# A minibinder against a PTS EIIB type-2 domain

The target is a PTS EIIB type-2 domain-containing protein from the Terrabacteria group.

Target sequence: MSQTILVACGTGVATSTHVATALTARLKERGLAVQTKQCRVQDITANLAGVSLVVSTAAAPDSLPVPVLSGVPLLTGIGADDLVDSAESILREKS

Starting binder: SFSYEEFLKYANDSPDEEDLEREFDLFQEIRDEVRRNGLTRETRRRIREKVLPFAAADIAGLSDEEVDKFMDALIDFMLDIIFG

A model of the two together, with the target as the first chain:
């Protein structure tokens, strides 16, 4: 059973889709098949049902009931491997 | 060619039509800029100026280097959507 990552961005279409596509591909290389949902940062709390991990490029609300990682490294390329390592660790712990 | 239907393939699940229309207008402005002037360094600079307001929340707090890399990747992805 695959887990769901909520990808949240402050911008509309291009940022969140790019992050979701890149993250899914990188986790597949690590042997993890995931599903993604996308929303705007302001909609995170309304979209947490079934979500194992939030990856957000903009500031997310404090104290969410699931882990939160920054999605920025997937666009900048700075720290991208560390981000994917962290996501992998979280998803494997929850499986 | 780039249409509203193709743009919608990349839309997130936001119900806000005003935001979708504003973003589609941005994609059309980028397409028209490149068609008119070619994809030169000056054209990319003008595109960055148009895109920057849409990315403001995402780049808040990033260093200048991080902003440059973020914006270049975003613009490249948008150009790929339009012309790819």
């Amino acid at each position: 059973m695959s887990q769901t990552i909520l990808v949240a961005c402050g911008t509309g279409v291009a940022t969140s889709t790019h992050v979701a596509t890149a993250l899914t591909a990188r986790l597949k290389e690590r042997g993890l098949a995931v599903q993604t949902k996308q929303c705007r940062v302001q909609d995170i709390t309304a979209n947490l049902a079934g979500v194992s991990l939030v990856v957000s490029t903009a500031a997310a609300p404090d104290s969410l009931p699931v882990p939160v990682l920054s999605g920025v490294p997937l666009l900048t390329g700075i720290g991208a491997d560390d981000l994917v390592d962290s996501a992998e660790s979280i998803l494997r712990e929850k499986s | 060619s780039f249409s509203y239907e193709e743009f919608l393939k990349y839309a997130n699940d936001s119900p806000d039509e005003e935001d979708l229309e504003r973003e589609f207008d941005l994609f059309q402005e980028i397409r028209d800029e490149v068609r008119r002037n070619g994809l030169t360094r000056e054209t990319r600079r003008r595109i960055r100026e148009k895109v920057l307001p849409f990315a403001a929340a995402d780049i808040a707090g990033l260093s200048d280097e991080e902003v440059d890399k973020f914006m270049d990747a975003l613009i490249d992805f948008m150009l790929d959507i339009i012309f790819g």

All structures and binding outcomes here come from prediction; none has been measured.

## Mutant 1: Leu74Pro

Relative to the starting binder, Leu74Pro is predicted to be highly detrimental to binding. Leu74, in the binder's fourth helix, rests against target Ala14 and Thr15, and with proline there the binder cannot be placed reliably. Proline lacks the amide hydrogen that a helix needs, so it probably distorts the helix as well as removing leucine's nonpolar surface. The starting binder remains the running best.

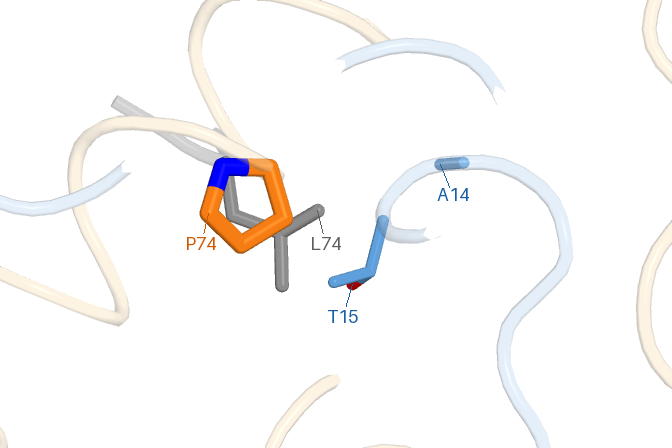
Leu74Pro beside target Ala14 and Thr15, with the old side chain gray, the new one orange and target residues blue. These views use one predicted model apiece and draw its polar contacts as dashes; the discussion ignores those that don't recur across predictions.

## Mutant 2: Asn12Asp, Phe54Leu and Lys69Tyr

Together, Asn12Asp, Phe54Leu and Lys69Tyr are a predicted setback. Asp12, in a binder loop, settles against target Gln38, while position 54 in the third helix still only grazes the target. Tyr69 keeps the lysine's contacts with target Thr76 and Ile78, but its fourth-helix neighbours suffer: Phe70 loses target Val72 and Thr76, and Ala73 loses target Leu75. The bulky ring may unseat the helix, though its effect is not isolated. No change is kept.

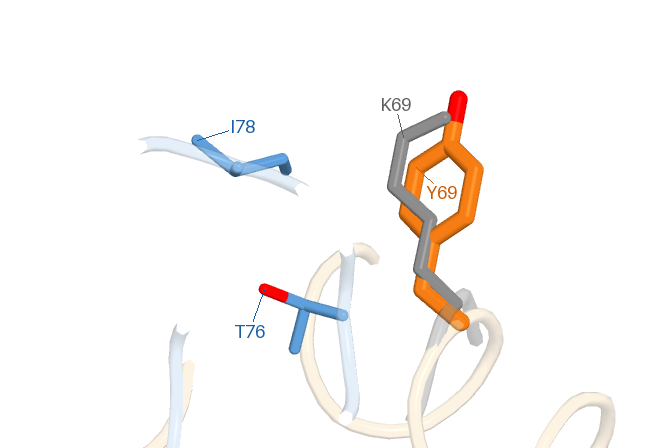
Lys69Tyr with target Thr76 and Ile78.

## Mutant 3: Asn12Thr, Lys69Thr and Ala73Gly

Here is what Asn12Thr, Lys69Thr and Ala73Gly do to this binder: they lower its predicted affinity. Binder position 12 stays marginal, but Thr69 no longer reaches target Ile78, Gly73 gives up target Leu75, and Phe70 parts from target Val72. Shorter side chains plausibly leave this face of the fourth helix underfilled, and glycine may also loosen it. The set is dropped.

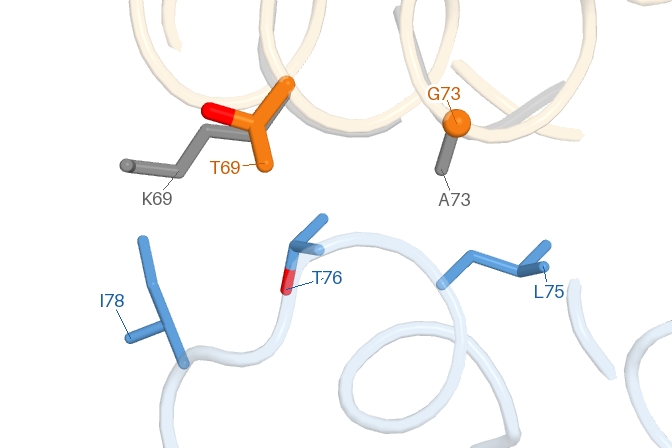
Lys69Thr and Ala73Gly with target Leu75, Thr76 and Ile78.

## Mutant 4: Pro15Phe

In terms of predicted binding, Pro15Phe makes the binder superior to the running best. The loop proline has no persistent partner, whereas phenylalanine lies across target Gly12, Val13, Gln38, Cys39 and Arg40. Binder Ser14 now meets target Cys39 and hydrogen-bonds to target Asn47, and binder Phe70 reaches target Thr57. The broad ring appears to anchor the loop by covering surface that proline leaves open. Phe15 is carried forward.

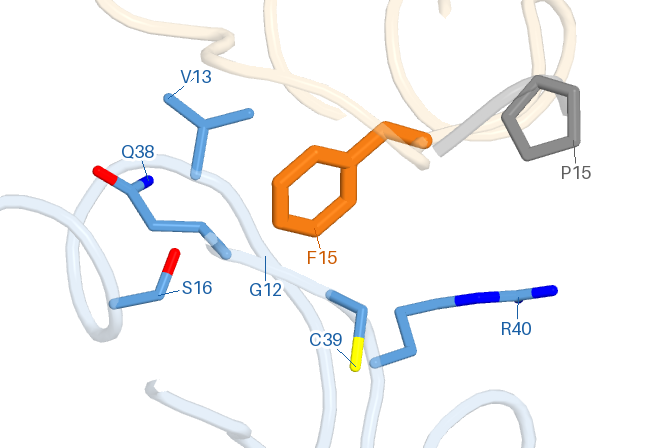
Pro15Phe, with the old binder laid onto the new pose, among target Gly12, Val13, Ser16, Gln38, Cys39 and Arg40.

## Mutant 5: Phe77Thr

Carrying Phe77Thr, the binder is expected to attach more firmly. Phe77, in the fourth helix, touches target Ala14, Thr17 and His18. Threonine keeps only the histidine but forms a hydrogen bond with it, while binder Phe70 loses target Thr57. A compact polar partner seems to suit the imidazole well enough to outweigh the lost packing. Thr77 joins the running best.

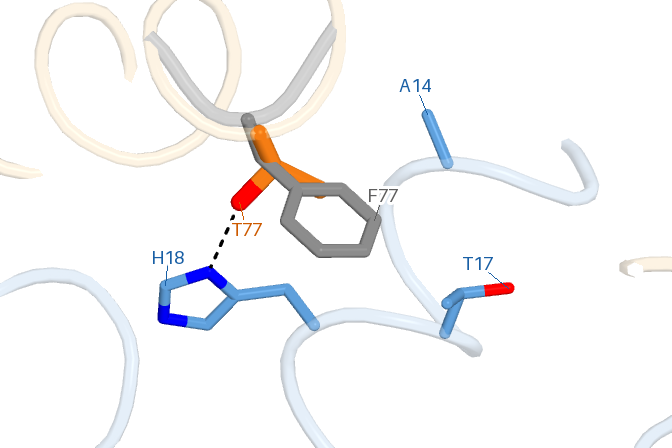
Phe77Thr with target Ala14, Thr17 and His18.

## Mutant 6: Tyr10His, Ser14Asp and Ala57Glu

Think of Tyr10His, Ser14Asp and Ala57Glu as jointly neutral for predicted binding. In the first helix, His10 trades packing against target Thr17 for a backbone hydrogen bond to it, retaining the bond to target Gln38. Asp14 leans on target Asn47 but loses serine's hydrogen bond there and its contact with target Cys39. Glu57 touches target Gly10 as alanine does. Small gains and losses may cancel, and the running best stands.

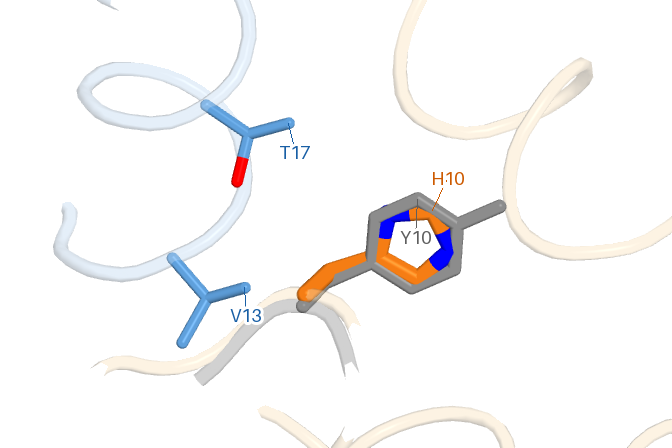
Tyr10His with target Val13 and Thr17.

## Mutant 7: Phe15Glu, Ile59Val and Thr77Asn

Relative to the running best, Phe15Glu, Ile59Val and Thr77Asn are computed to be strongly detrimental. Glu15 forms a salt bridge with target Arg40 but abandons the rest of the ring's footprint. Binder position 59 stays off the interface, and Asn77 still touches target His18 while moving its hydrogen bond to the backbone of target Ala14. Binder Asn12 and Ser14 find new contacts, but Tyr10 loses some of its own. The missing aromatic anchor is a plausible, unproven cause, and the set is discarded.

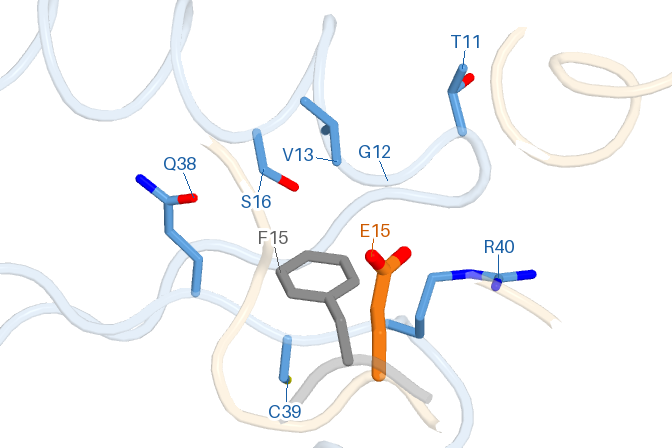
Phe15Glu with target residues including Gly12, Val13, Gln38, Cys39 and Arg40.

## Mutant 8: Asp19Glu, Glu23Met and Arg31Met

Asp19Glu, Glu23Met and Arg31Met, all in the second helix, are predicted to be a major setback. In the running best, Asp19 pairs with target Arg40, Glu23 hydrogen-bonds to the backbone of target Val13 and Ala14, and Arg31 has no lasting target contact. The mutant yields no trustworthy complex. Backbone amides at the start of a helix welcome a carboxylate, which methionine cannot imitate, so Glu23Met is the chief suspect. None is retained.

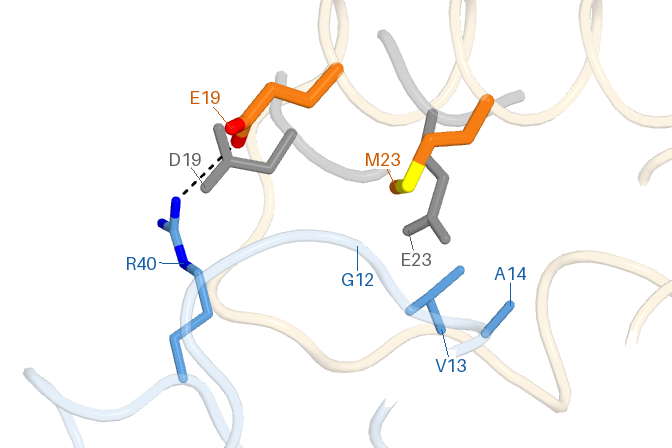
Glu23Met and Asp19Glu with target Gly12, Val13, Ala14 and Arg40.

## Mutant 9: Asp13Gly, Ser14Asp and Glu65Arg

What Asp13Gly, Ser14Asp and Glu65Arg do is raise predicted affinity greatly. Gly13 only brushes the target, but the flanking Asn12 and Asp14 now make backbone-to-backbone hydrogen bonds with Gln38 in a target strand. Asn12 also bonds to the backbone of target Thr36, and Asp14 to target Asn47, despite sitting near the like charge of target Asp43. Binder Tyr10 stops packing against target Thr17, and position 65 in the fourth helix remains out of contact.

Ser14Asp produces no such backbone pairing in mutant 6, which suggests that glycine's flexibility lets the loop align with the strand, although this mutant cannot apportion credit. All three changes are carried forward.

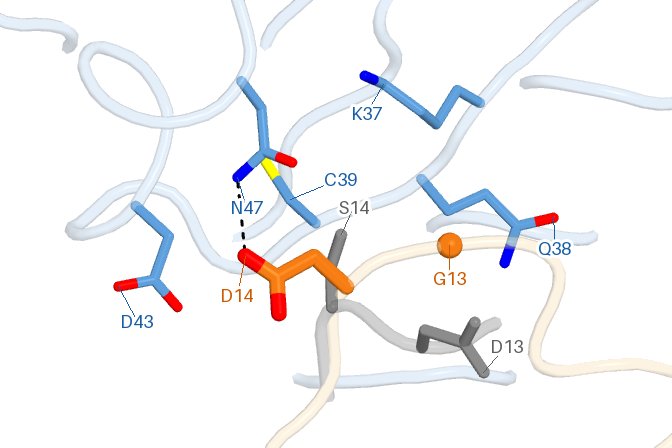
Ser14Asp and Asp13Gly with target Lys37, Gln38, Cys39, Asp43 and Asn47.

## Mutant 10: Lys69Val

Lys69Val makes the binder far inferior to the running best in modelled binding. Lysine spans target Thr76 and Ile78, but valine reaches only the threonine. Binder Phe70 loses target Val72 and Thr76, and Asp58 no longer rests against target Thr57, though Ala57 gains target Gly10. Given the earlier tyrosine and threonine variants, the site seems to favor a side chain that is both long and flexible. Lys69 stays.

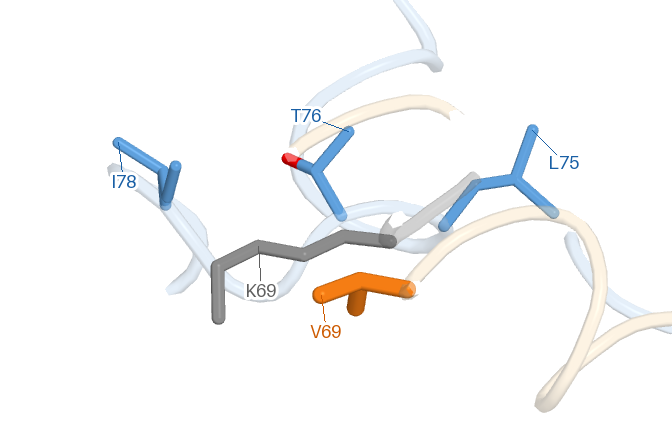
Lys69Val with target Leu75, Thr76 and Ile78.

## Mutant 11: Tyr10His, Gly13Leu and Phe70Asp

With Tyr10His, Gly13Leu and Phe70Asp, the binder is expected to hold on much less firmly. No dependable binding mode emerges, so only the old contacts offer clues. Aspartate puts a charge where Phe70 covers the largely nonpolar patch of target Val72, Leu75 and Thr76, and Leu13 may restrict the binder's loop. Tyr10, whose backbone bonds to target Thr17 and Gln38, is less suspect because mutant 6 tolerates histidine there. The running best is unchanged.

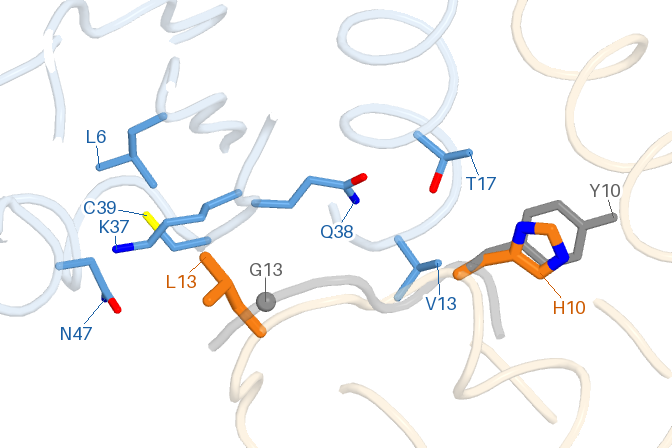
Tyr10His and Gly13Leu with target residues including Val13, Thr17, Lys37 and Gln38.

## Mutant 12: Phe7Ile

Think of Phe7Ile as a downgrade to predicted binding. Phe7, in the first helix, presses against target Val13, which isoleucine only skims. A new contact between binder Ile81 and target Ala14 does not compensate. Hydrophobicity alone is apparently insufficient without the ring's reach, and Phe7 is retained.

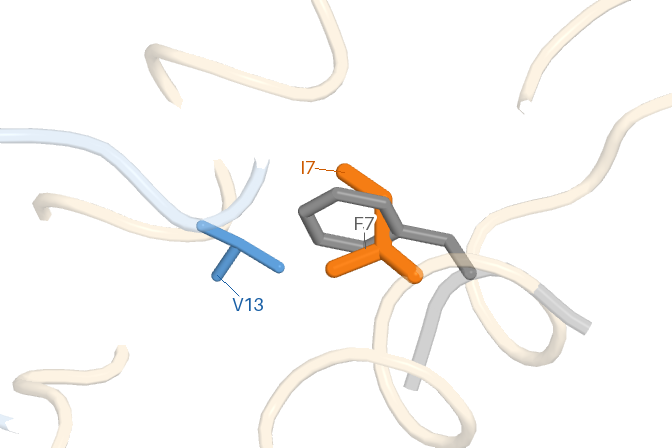
Phe7Ile with target Val13.

## Mutant 13: Phe15Glu, Glu23Met and Lys69Thr

Against the running best, Phe15Glu, Glu23Met and Lys69Thr are predicted to harm binding severely. The binder has no well-defined position on the target. Gone are the ring covering target Gly12, Val13, Gln38 and Cys39, the carboxylate bonded to target Val13 and Ala14, and the long chain reaching target Ile78. Each change also occurs in an earlier losing combination, but none is tested alone, so their shares are unknown. All are dropped.

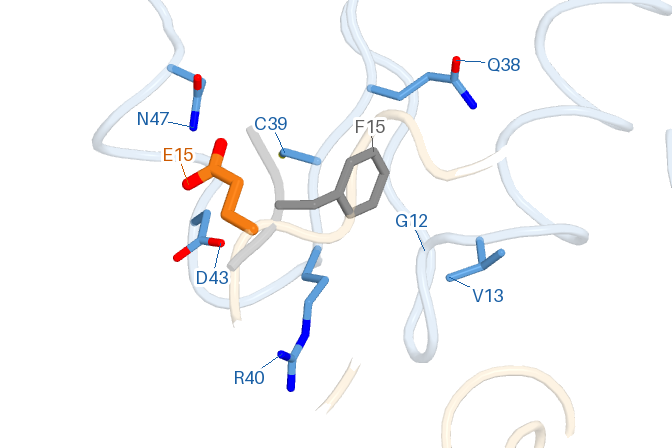
Phe15Glu amid target Gly12, Val13, Gln38, Cys39, Arg40, Asp43 and Asn47.

## Mutant 14: Ala55Leu

Ala55Leu is computed to be a wash. In the third helix, leucine turns alanine's glancing contact with target Thr11 into closer packing. Extra nonpolar surface against this polar loop residue seems to add little, and Ala55 stays.

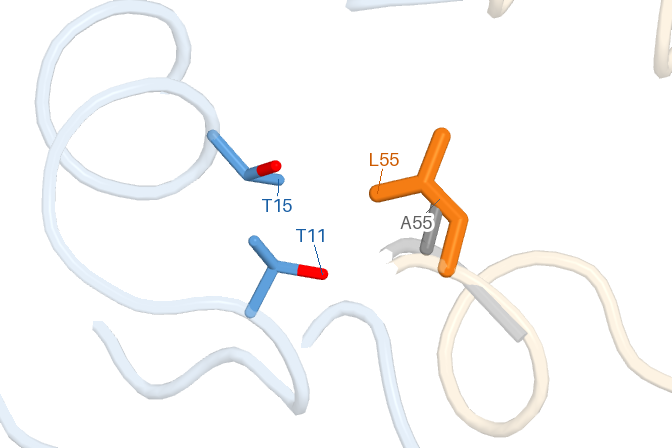
Ala55Leu with target Thr11 and Thr15.

## Mutant 15: Ala73Arg

Here is the effect of Ala73Arg: it lowers modelled affinity. Arginine preserves alanine's contact with target Leu75 and adds target His18, so the contacts do not explain the decline. Confining a long, charged side chain beside leucine may carry a cost. The running best keeps Ala73.

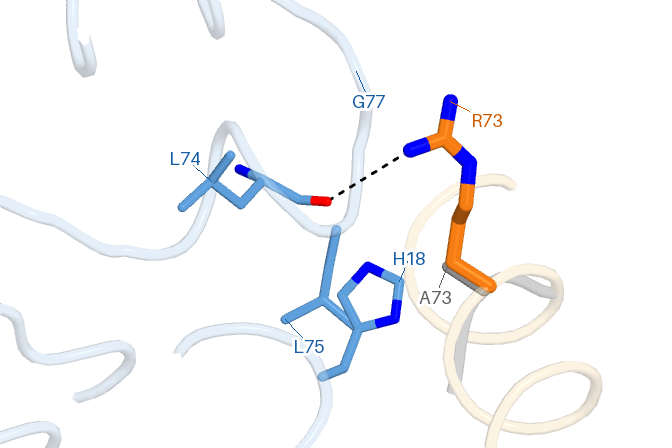
Ala73Arg with target His18, Leu74, Leu75 and Gly77.

## Mutant 16: Gly13Ser

In terms of expected binding, Gly13Ser leaves the binder far inferior to the running best. Glycine lightly touches target Lys37 and Gln38, while serine has no consistent contact. More tellingly, binder Asn12 and Asp14 both lose their backbone pairing with target Gln38, although Asn12 now rests against it. This isolated change supports the inference that the loop needs a conformation readily open to glycine, consistent with the poorer designs bearing aspartate or leucine here. Gly13 is kept.

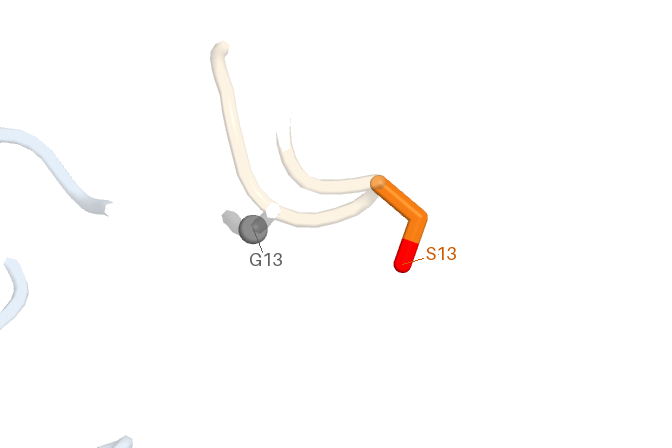
Gly13Ser, with the old binder laid onto the new pose and no target residue near enough to be drawn.

## Mutant 17: Asn12Arg

Carrying Asn12Arg, the binder is predicted to attach about as firmly as before. Arginine loses the hydrogen bond to the backbone of target Thr36 but preserves the main-chain pairing with target Gln38. At this loop position the backbone appears to matter more than the side chain. Asn12 remains.

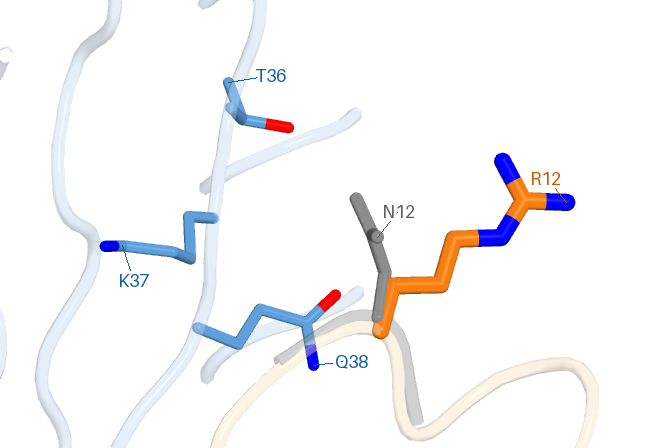
Asn12Arg with target Thr36, Lys37 and Gln38.

## Mutant 18: Asp14Asn, Glu23Asp and Ala57Pro

Regard Asp14Asn, Glu23Asp and Ala57Pro as a downgrade to computed binding. Asn14 keeps the backbone pairing and removes the like charge near target Asp43, but loses target Asn47. The shorter Asp23 still bonds to the backbone of target Val13, yet no longer packs against it or bonds to target Ala14. Pro57 meets target Gly10 but may strain the third helix. Elsewhere, binder Asp58 gains packing with target Thr11, and binder Arg22 approaches the like-charged target Arg40. Any of the changes could contribute, and none is adopted.

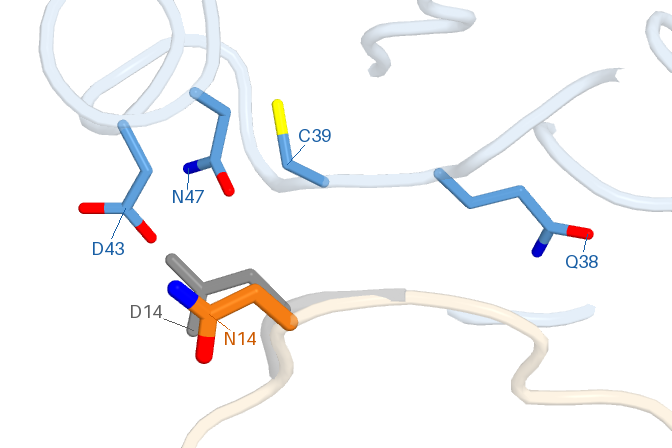
Asp14Asn with target Gln38, Cys39, Asp43 and Asn47.

## The resulting design

The overall best is mutant 9, which carries Asp13Gly, Ser14Asp, Pro15Phe, Glu65Arg and Phe77Thr. It is predicted to bind far better than the starting binder, and its interface is modelled with confidence.

Final binder: SFSYEEFLKYANGDFDEEDLEREFDLFQEIRDEVRRNGLTRETRRRIREKVLPFAAADIAGLSDREVDKFMDALIDTMLDIIFG

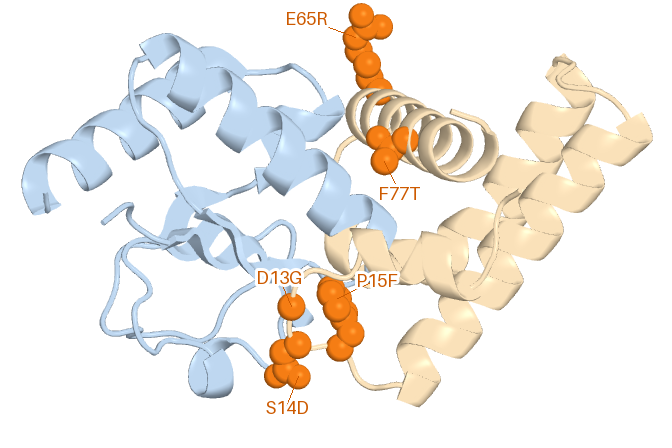
The whole final complex, with the target pale blue, the binder pale orange and side chains that differ from the start as orange spheres.

## What this target wants from a binder

The predictions favor a binder loop that pairs its backbone with target Gln38 through positions 12 and 14, with glycine between them. They also favor phenylalanine at binder positions 7 and 15, both against target Val13, and a compact hydrogen-bonding threonine at 77 facing target His18.

The favored interface keeps its acidic side chains: Glu23 at the backbone of target Val13 and Ala14, Asp19 at target Arg40, and Asp58 at target Gly10, Thr11 and Thr57, though none is tested alone. Along the fourth helix, it uses a long, flexible Lys69 to reach target Ile78, Phe70 and a small Ala73 against target Leu75, and nonpolar Leu74 and Met78 against target Ala14.

The predictions disfavor proline at binder position 74, any tested replacement for Gly13, shorter side chains at 7 or 69 and arginine at 73. On the evidence of combined changes only, they also disfavor acids at 15 or 70 and the loss of Glu23. Added contact alone, as at 55 or 73, brings no predicted gain.